Designing a nanobody against a Dictyostelia NADH dehydrogenase

The target is an NADH dehydrogenase from Dictyostelia, possibly just one domain of it. Its binding site is formed by two helical stretches, one near each end of the chain.

Target sequence: MEPYSRAELIVSVDSIWSVCERTMYAFEKCKIDNGNDPQACLKYSVSVAGCTQKIMREITKTCKPELDKAVHCVEENNMRTLKCTKETEELFKCFKTNSFEKLVLLIIDLYKN

Starting nanobody sequence: DVQLQASGGGSVQAGGSLRLSCVASQNISDDILYGWYRQVPGSQRERVALIFRRSTVYAGSVEGRFTISRDNAKNSIYLQMNNLKPEDSAVYYCRANRNGDYWGQGTQVTVSS

The two are predicted to dock like this:
């Protein structure tokens, strides 16, 4: 599993949520329902990580320049994405244009959304 | 198997508006990818807009003027087209993807100057 930096993940949140929303809500609901049991939601946290990895792999492949610009901006601004809205919006637009449809179709094909 | 019927096309002067409708034979779901595409004779079908869950994607040429939406109660997908230009003249097709692609038969939009 490829590690992504905190900066890479933070600037990509809109892209990740646009495809992975269902797995993220399932994980959050499980945490609410199961409180202090760290293993009760393990399968959901694995699903979130797997979906996130697919998104980040596509972003790195097809939107590397936009990703690098957004990462550079937040690193220069103490990880504050609100200082970098132009860069993060350009990254999300690149993702929506080039990768969104492909990733959604893969998620639908897996039947387990 | 999903059957799609597109309607709402017509002739309008530049600057005008039209609302396209696409009625699905099966219940509309947040977990199905829906879209509008358009085609001018002699050209490839081009993507105009997509909707999946809460996320939308637009072609650059229509961003800010067109809005895709979904009404689950009416089993319908819409394309609101504002500030129409002669370049928007085409046959518009709706699409649904749920483990396969399904296409409507198209509706003609003609924008005169």
């Amino acid at each position: 599993m490829e590690p992504y930096s905190r900066a890479e993940l933070i600037v990509s949140v809109d892209s990740i949520w646009s495809v992975c929303e269902r797995t993220m809500y399932a994980f959050e609901k499980c945490k609410i329902d199961n409180g202090n049991d760290p293993q009760a939601c393990l399968k959901y946290s694995v699903s979130v990580a797997g979906c996130t990895q697919k998104i980040m792999r596509e972003i790195t492949k097809t939107c590397k320049p936009e990703l690098d610009k957004a990462v550079h901006c937040v690193e220069e601004n103490n990880m504050r994405t609100l200082k970098c809205t132009k860069e993060t919006e350009e990254l999300f637009k690149c993702f929506k244009t080039n990768s969104f449809e492909k990733l959604v179709l893969l998620i639908i094909d897996l039947y387990k959304n | 198997d999903v059957q799609l019927q597109a309607s709402g096309g017509g002739s309008v002067q530049a600057g005008g508006s039209l609302r396209l409708s696409c009625v699905a034979s099966q219940n509309i779901s947040d977990d199905i990818l829906y879209g509008w595409y358009r085609q001018v004779p002699g050209s490839q079908r081009e993507r105009v807009a997509l909707i999946f869950r809460r996320s939308t994607v637009y072609a650059g040429s229509v961003e800010g003027r067109f809005t895709i939406s979904r009404d689950n109660a009416k089993n319908s997908i819409y394309l609101q087209m504002n500030n129409l230009k002669p370049e928007d003249s085409a046959v518009y097709y709706c699409r649904a993807n749920r483990n396969g692609d399904y296409w409507g038969q198209g509706t003609q939009v003609t924008v005169s100057s």

Residues are numbered sequentially along each chain, without an antibody numbering scheme. All structures and outcomes here are computed, and none comes from an experiment. Each variant is made from the best design so far, called the incumbent, and compared with it.

1. Is D31M+V57A bad news for binding? Prediction: Yes, binding suffers badly. In the starting binder, CDR1 Asp31 forms a salt bridge with target Arg22, and CDR2 Val57 rests against target Lys96 and Phe100. Methionine cannot keep the charge pair and alanine offers less surface, but the variant has no reliable pose to show which matters. The starting design remains the incumbent.

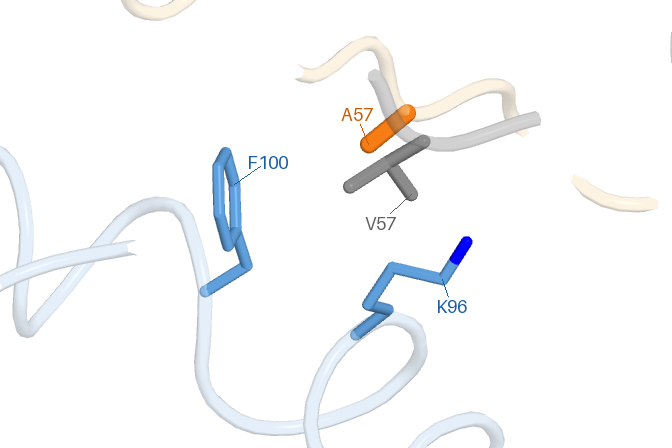
V57A is shown beside target Lys96 and Phe100, with the old side chain gray, the new one orange and target residues blue. Throughout, dashed lines are the polar contacts of just the one model drawn; the discussion ignores those that don't recur across predictions.

2. What's the binding verdict on I32Y+L50N? Prediction: Unfavorable, with weaker binding. Binder position 32 in CDR1 only grazes target Ile108 with either side chain. In CDR2, Leu50 lies against target Glu101, which the polar Asn50 hardly reaches. Looser packing there may explain the decline, despite new contacts from binder Leu33 to target Glu101 and binder Arg98 to target Ile108. Neither substitution is kept.

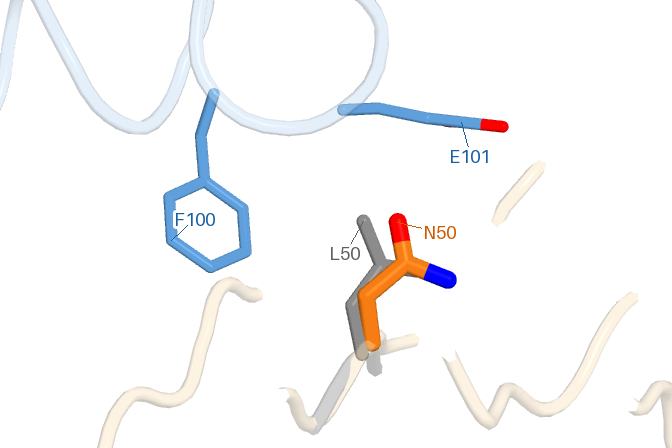
L50N is shown with target Phe100 and Glu101.

3. Does the L33M+V57A variant gain or lose affinity? Prediction: Neither; affinity is about the same. In CDR1, Met33 keeps leucine's contacts with target Val104 and Leu105 and adds Glu101. Binder Ala57 still meets target Lys96 and Phe100, and binder Leu50 now reaches Phe100 too. Alanine's acceptability here casts suspicion on D31M in variant 1, although Met33 could be masking a cost. The incumbent stays.

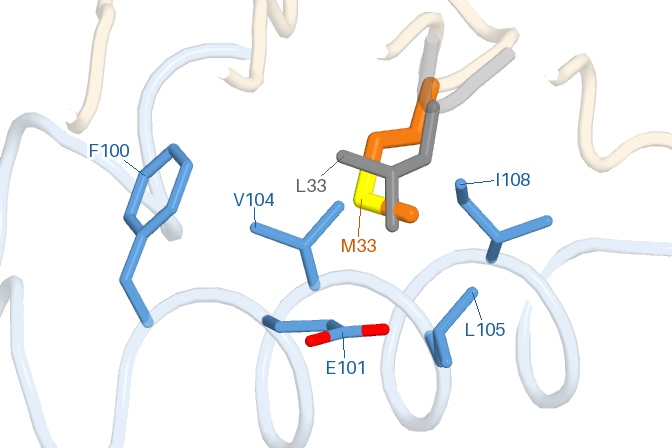
L33M is shown with target Glu101, Val104, Leu105 and their neighbors.

4. Is R54V something I'd regret ordering? Prediction: Probably; binding gets worse. Arg54 in CDR2 makes a salt bridge with target Glu21 and a hydrogen bond to target Tyr25. Short, uncharged valine makes neither and only brushes Glu21, which likely explains the loss. The binder keeps Arg54.

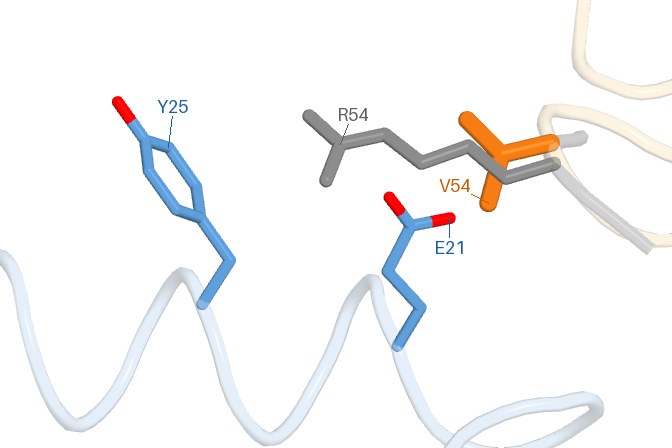
R54V is shown with target Glu21 and Tyr25.

5. Is N97Y bad news for binding? Prediction: No, good news: binding strengthens. Asn97 in CDR3 contacts only target Leu105. Tyrosine spreads across target Leu105, Ile108 and Asp109 and hydrogen bonds to Asp109. A broad ring with a polar tip appears well suited to this hydrophobic patch with an acidic edge. This variant becomes the incumbent.

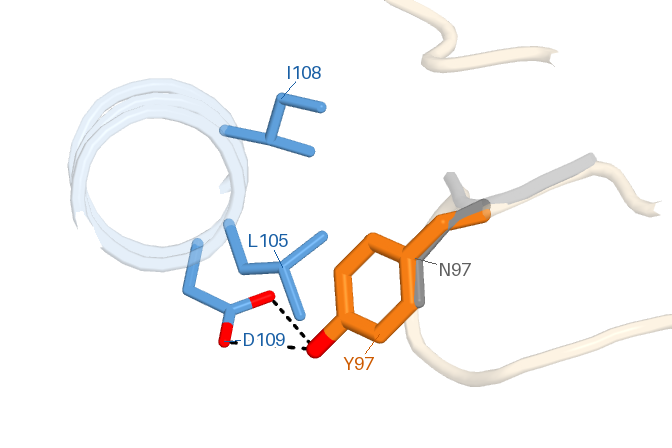
N97Y is shown with target Leu105, Ile108 and Asp109.

6. What's the binding verdict on L33F+Y97F? Prediction: Unfavorable, with much weaker binding. No dependable complex emerges, so the cause is uncertain. Binder Phe97 lacks the hydroxyl for bonding to target Asp109, while a ring replacing binder Leu33 may crowd target Val104. Both substitutions are dropped.

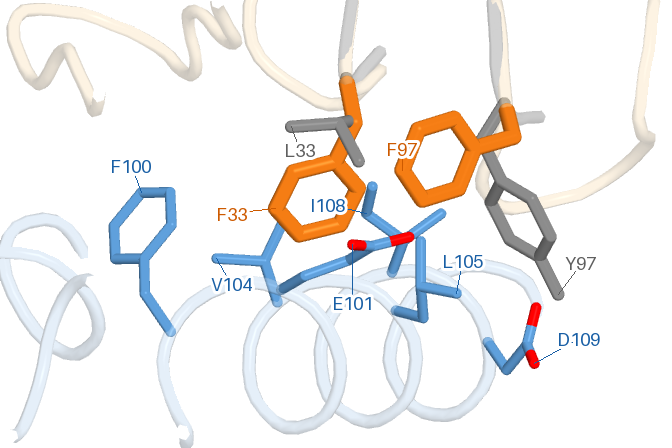
L33F+Y97F is laid onto the earlier design's pose, near target Val104, Leu105, Ile108 and Asp109.

7. Does the L50K variant gain or lose affinity? Prediction: It loses a great deal. Binder Leu50 sits against target Glu101, so lysine might seem a natural partner, yet the variant cannot be placed with confidence. Binder Tyr37, Arg47 and Arg95 already engage that glutamate, and another positive charge may crowd them while sacrificing nonpolar packing. Leu50 stays.

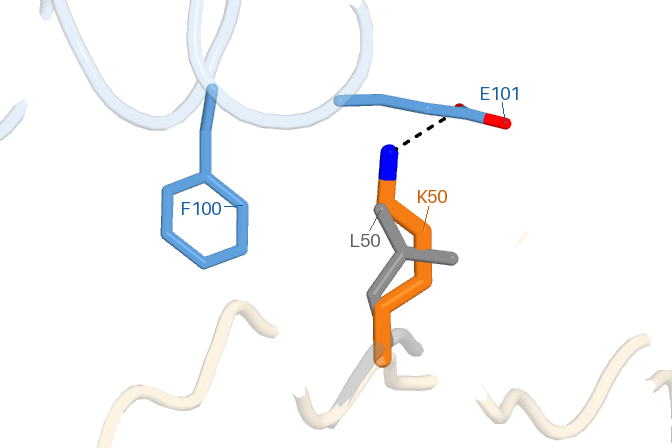
L50K is shown with target Phe100 and Glu101.

8. Would I regret ordering R53S+Y97R? Prediction: Probably; binding weakens. In CDR2, Arg53 lies against the like-charged target Arg22, whereas Ser53 hydrogen bonds to target Glu21. Binder Arg97 keeps target Leu105 but gives up Ile108 and Asp109 for a salt bridge with Glu101. Meanwhile, binder Arg95 loses its own bridge to Glu101, and binder Glu63 its bridge to target Lys93. These losses seem to outweigh any relief from repulsion, and the incumbent stands.

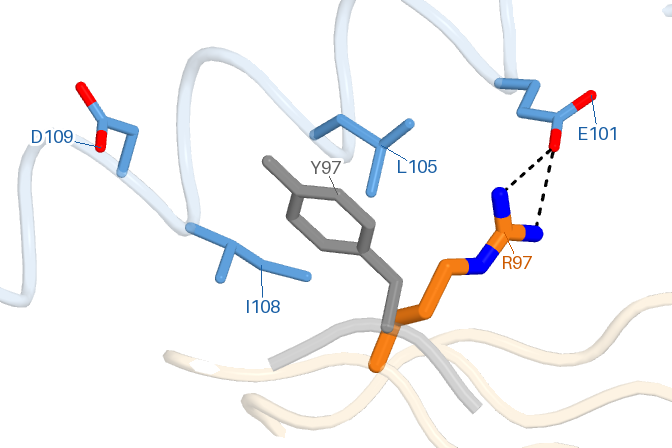
Y97R is shown with target Glu101, Leu105, Ile108 and Asp109.

9. Is D31N+Y97P bad news for binding? Prediction: Yes, binding falls sharply. Binder Asn31 lacks the charge that pairs with target Arg22, and proline lacks tyrosine's reach toward target Ile108 and Asp109. Either could be responsible, and there is no trustworthy pose to inspect. Neither is carried forward.

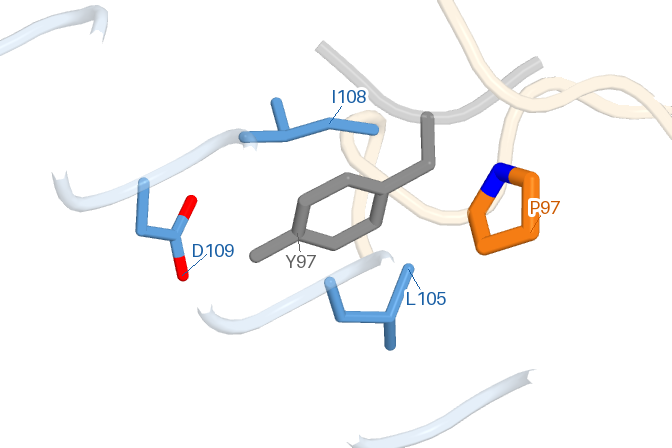
Y97P is laid onto the earlier design's pose, beside target Leu105, Ile108 and Asp109.

10. What's the binding verdict on V57R? Prediction: Unfavorable, with far weaker binding. Binder Val57 nestles against target Lys96 and Phe100. Arginine brings bulk and a positive charge next to that lysine, which may be why no convincing bound arrangement appears. Val57 is retained.

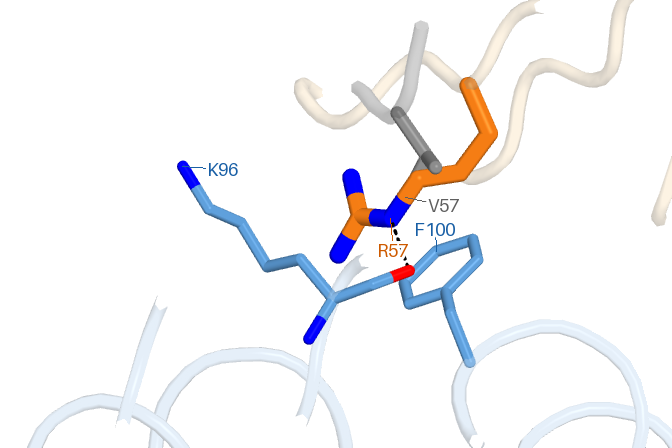
V57R is shown with target Lys96 and Phe100.

11. Does the R53W+Y97L variant gain or lose affinity? Prediction: It loses heavily. Binder Trp53 removes the like charge beside target Arg22 but may be too bulky, and binder Leu97 cannot replace tyrosine's hydrogen bond to target Asp109. The pose is too uncertain to test either explanation. The incumbent is unchanged.

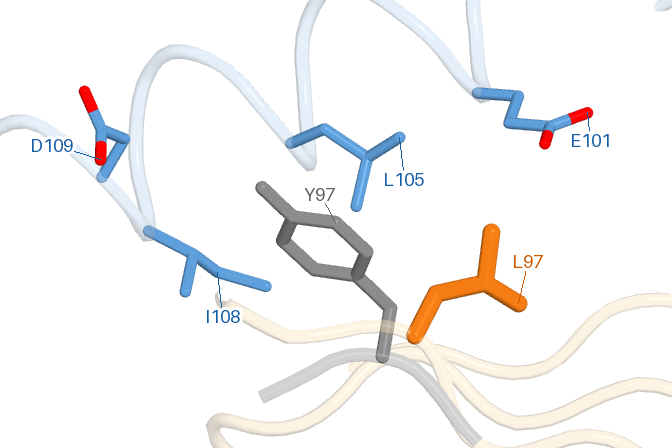
Y97L is shown with target Glu101, Leu105, Ile108 and Asp109.

12. Is R53H+R95D something I'd regret ordering? Prediction: Probably; binding gets much worse. Histidine at binder position 53 should ease repulsion from target Arg22, but replacing CDR3 Arg95 with aspartate turns a salt bridge with target Glu101 into a meeting of negative charges. That reversal is a plausible cause, though it is not tested alone and the variant finds no clear pose. Both substitutions are discarded.

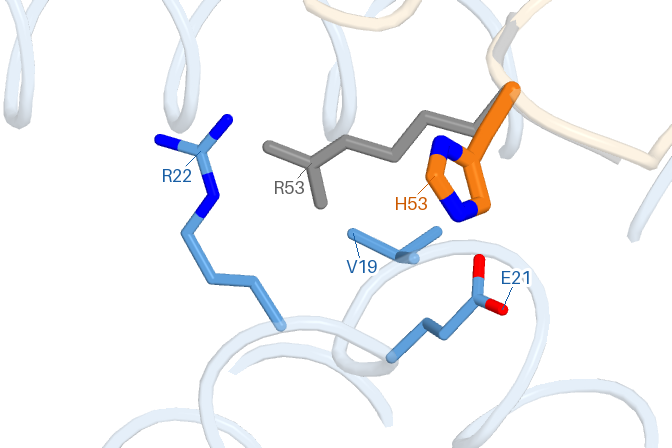
R53H is laid onto the earlier design's pose, near target Val19, Glu21 and Arg22.

13. Is F52Y+R53F bad news for binding? Prediction: No, binding improves. In CDR2, Tyr52 keeps phenylalanine's contacts with target Phe100, Val104 and Ile108 and adds Val19, spanning both helical stretches. Binder Phe53 lies along target Glu21 and Arg22 without arginine's repelling charge. Binder Asp31, Leu50 and Ser55 also gain packing, although the binder loses contacts with target Lys93 and Lys112. Closer fit and less repulsion may both help, but neither substitution can be credited alone. Both join N97Y in the new incumbent.

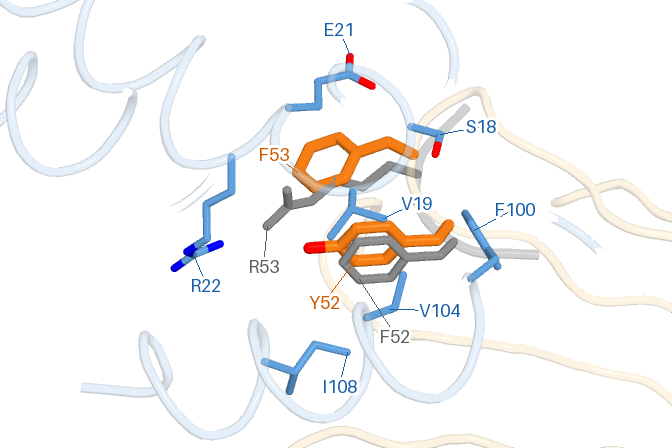
F52Y+R53F is shown with target residues including Val19, Glu21, Arg22 and Phe100.

14. What's the binding verdict on L50W+Y52V? Prediction: Unfavorable, with a large drop in binding. Tryptophan may overfill the space binder Leu50 occupies against target Phe100 and Glu101, while valine removes the ring bridging target Val19, Phe100, Val104 and Ile108. Without a credible pose, both remain inferences. The incumbent holds.

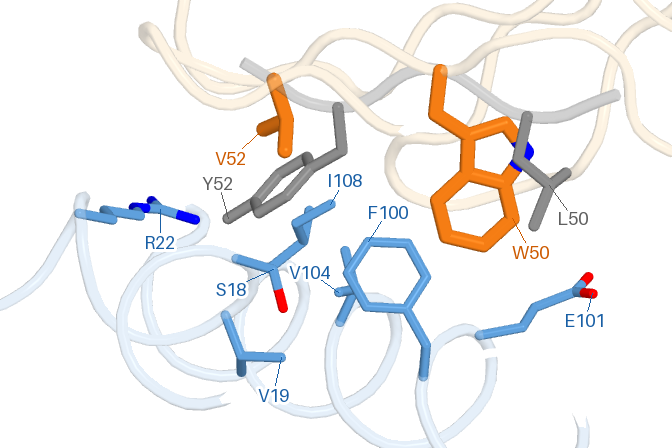
L50W+Y52V is shown with target residues including Val19, Phe100, Glu101 and Val104.

15. Does the Y97P variant gain or lose affinity? Prediction: It loses a great deal. Binder Pro97 still touches target Leu105 but no longer reaches Ile108 or Asp109. The salt bridge from binder Arg95 to target Glu101 also disappears, perhaps because proline reshapes CDR3, and binder Asp31 packs less closely against target Arg22. Tyr97 stays.

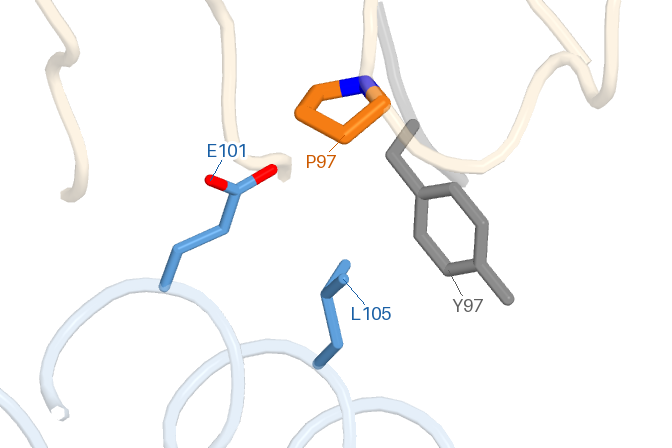
Y97P is shown with the old binder laid onto the new pose, beside target Glu101 and Leu105.

16. Would I regret ordering F53Y+S55G? Prediction: Probably; binding declines. Binder Tyr53 meets target Glu21 and Arg22 just as phenylalanine does, so its contacts offer no explanation. Gly55 loses serine's contact with target Ser18, only skims target Phe100 and may loosen CDR2, though its effect is not isolated. Neither substitution is kept.

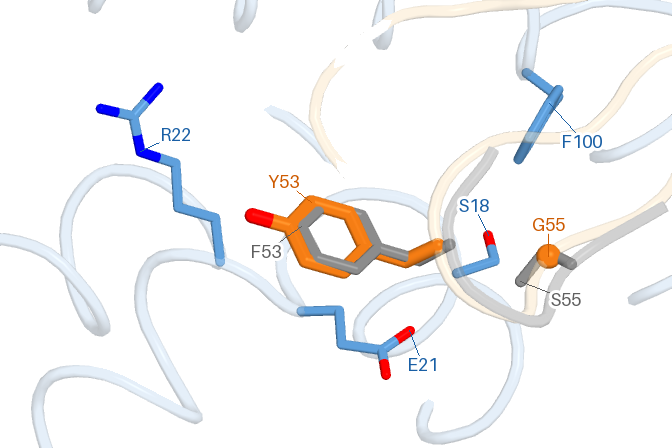
F53Y+S55G is shown with target Ser18, Glu21, Arg22 and Phe100.

17. Is Y97L bad news for binding? Prediction: Yes, binding suffers severely. Binder Leu97 retains target Leu105 but loses the contacts with Ile108 and Asp109, including the hydrogen bond. Binder Tyr52 also slips away from target Phe100. Hydrophobicity alone seems insufficient at position 97, and the incumbent keeps tyrosine.

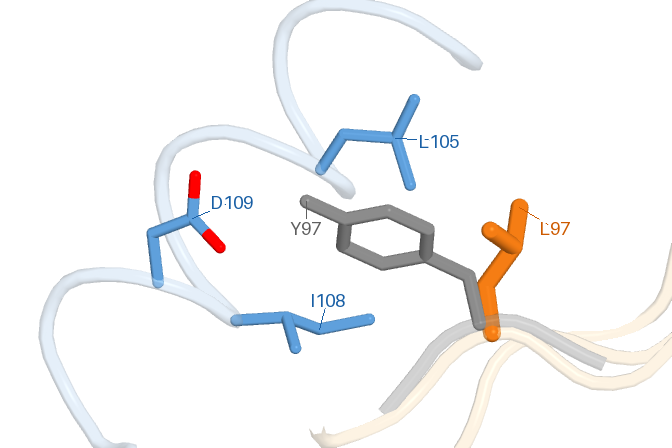
Y97L is shown with target Leu105, Ile108 and Asp109.

The best design overall is variant 13, carrying F52Y+R53F+N97Y. It has a confidently modelled interface and is predicted to bind far better than the starting nanobody.

Final sequence: DVQLQASGGGSVQAGGSLRLSCVASQNISDDILYGWYRQVPGSQRERVALIYFRSTVYAGSVEGRFTISRDNAKNSIYLQMNNLKPEDSAVYYCRAYRNGDYWGQGTQVTVSS

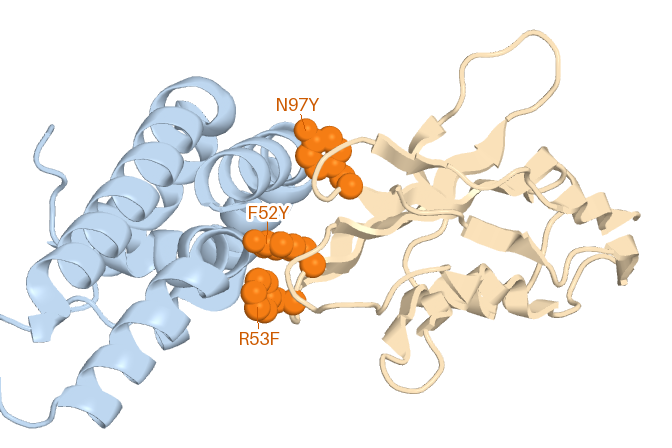
The whole final complex shows the target in pale blue and the binder in pale orange, with the side chains of F52Y+R53F+N97Y as orange spheres.

So what does this target want from a binder? The predictions most clearly favor tyrosine at binder position 97, covering target Leu105 and Ile108 while hydrogen bonding to Asp109. In CDR2, they favor Tyr52 and Phe53 as a pair, one ring on the hydrophobic surface between the helices and the other, uncharged, beside target Arg22. Modest side chains at binder Leu33, Leu50, Ser55 and Val57 complete the packing, with Met33 and Ala57 tolerated together.

The favored design also matches the target's charges: binder Asp31 pairs with target Arg22, binder Arg54 with target Glu21, and binder Arg95 and framework Arg47 with target Glu101, supported by a hydrogen bond from framework Tyr37. The predictions argue against breaking these pairs, adding positive charge at binder position 50 or 57, and trading Tyr97 for a shorter side chain such as leucine or proline.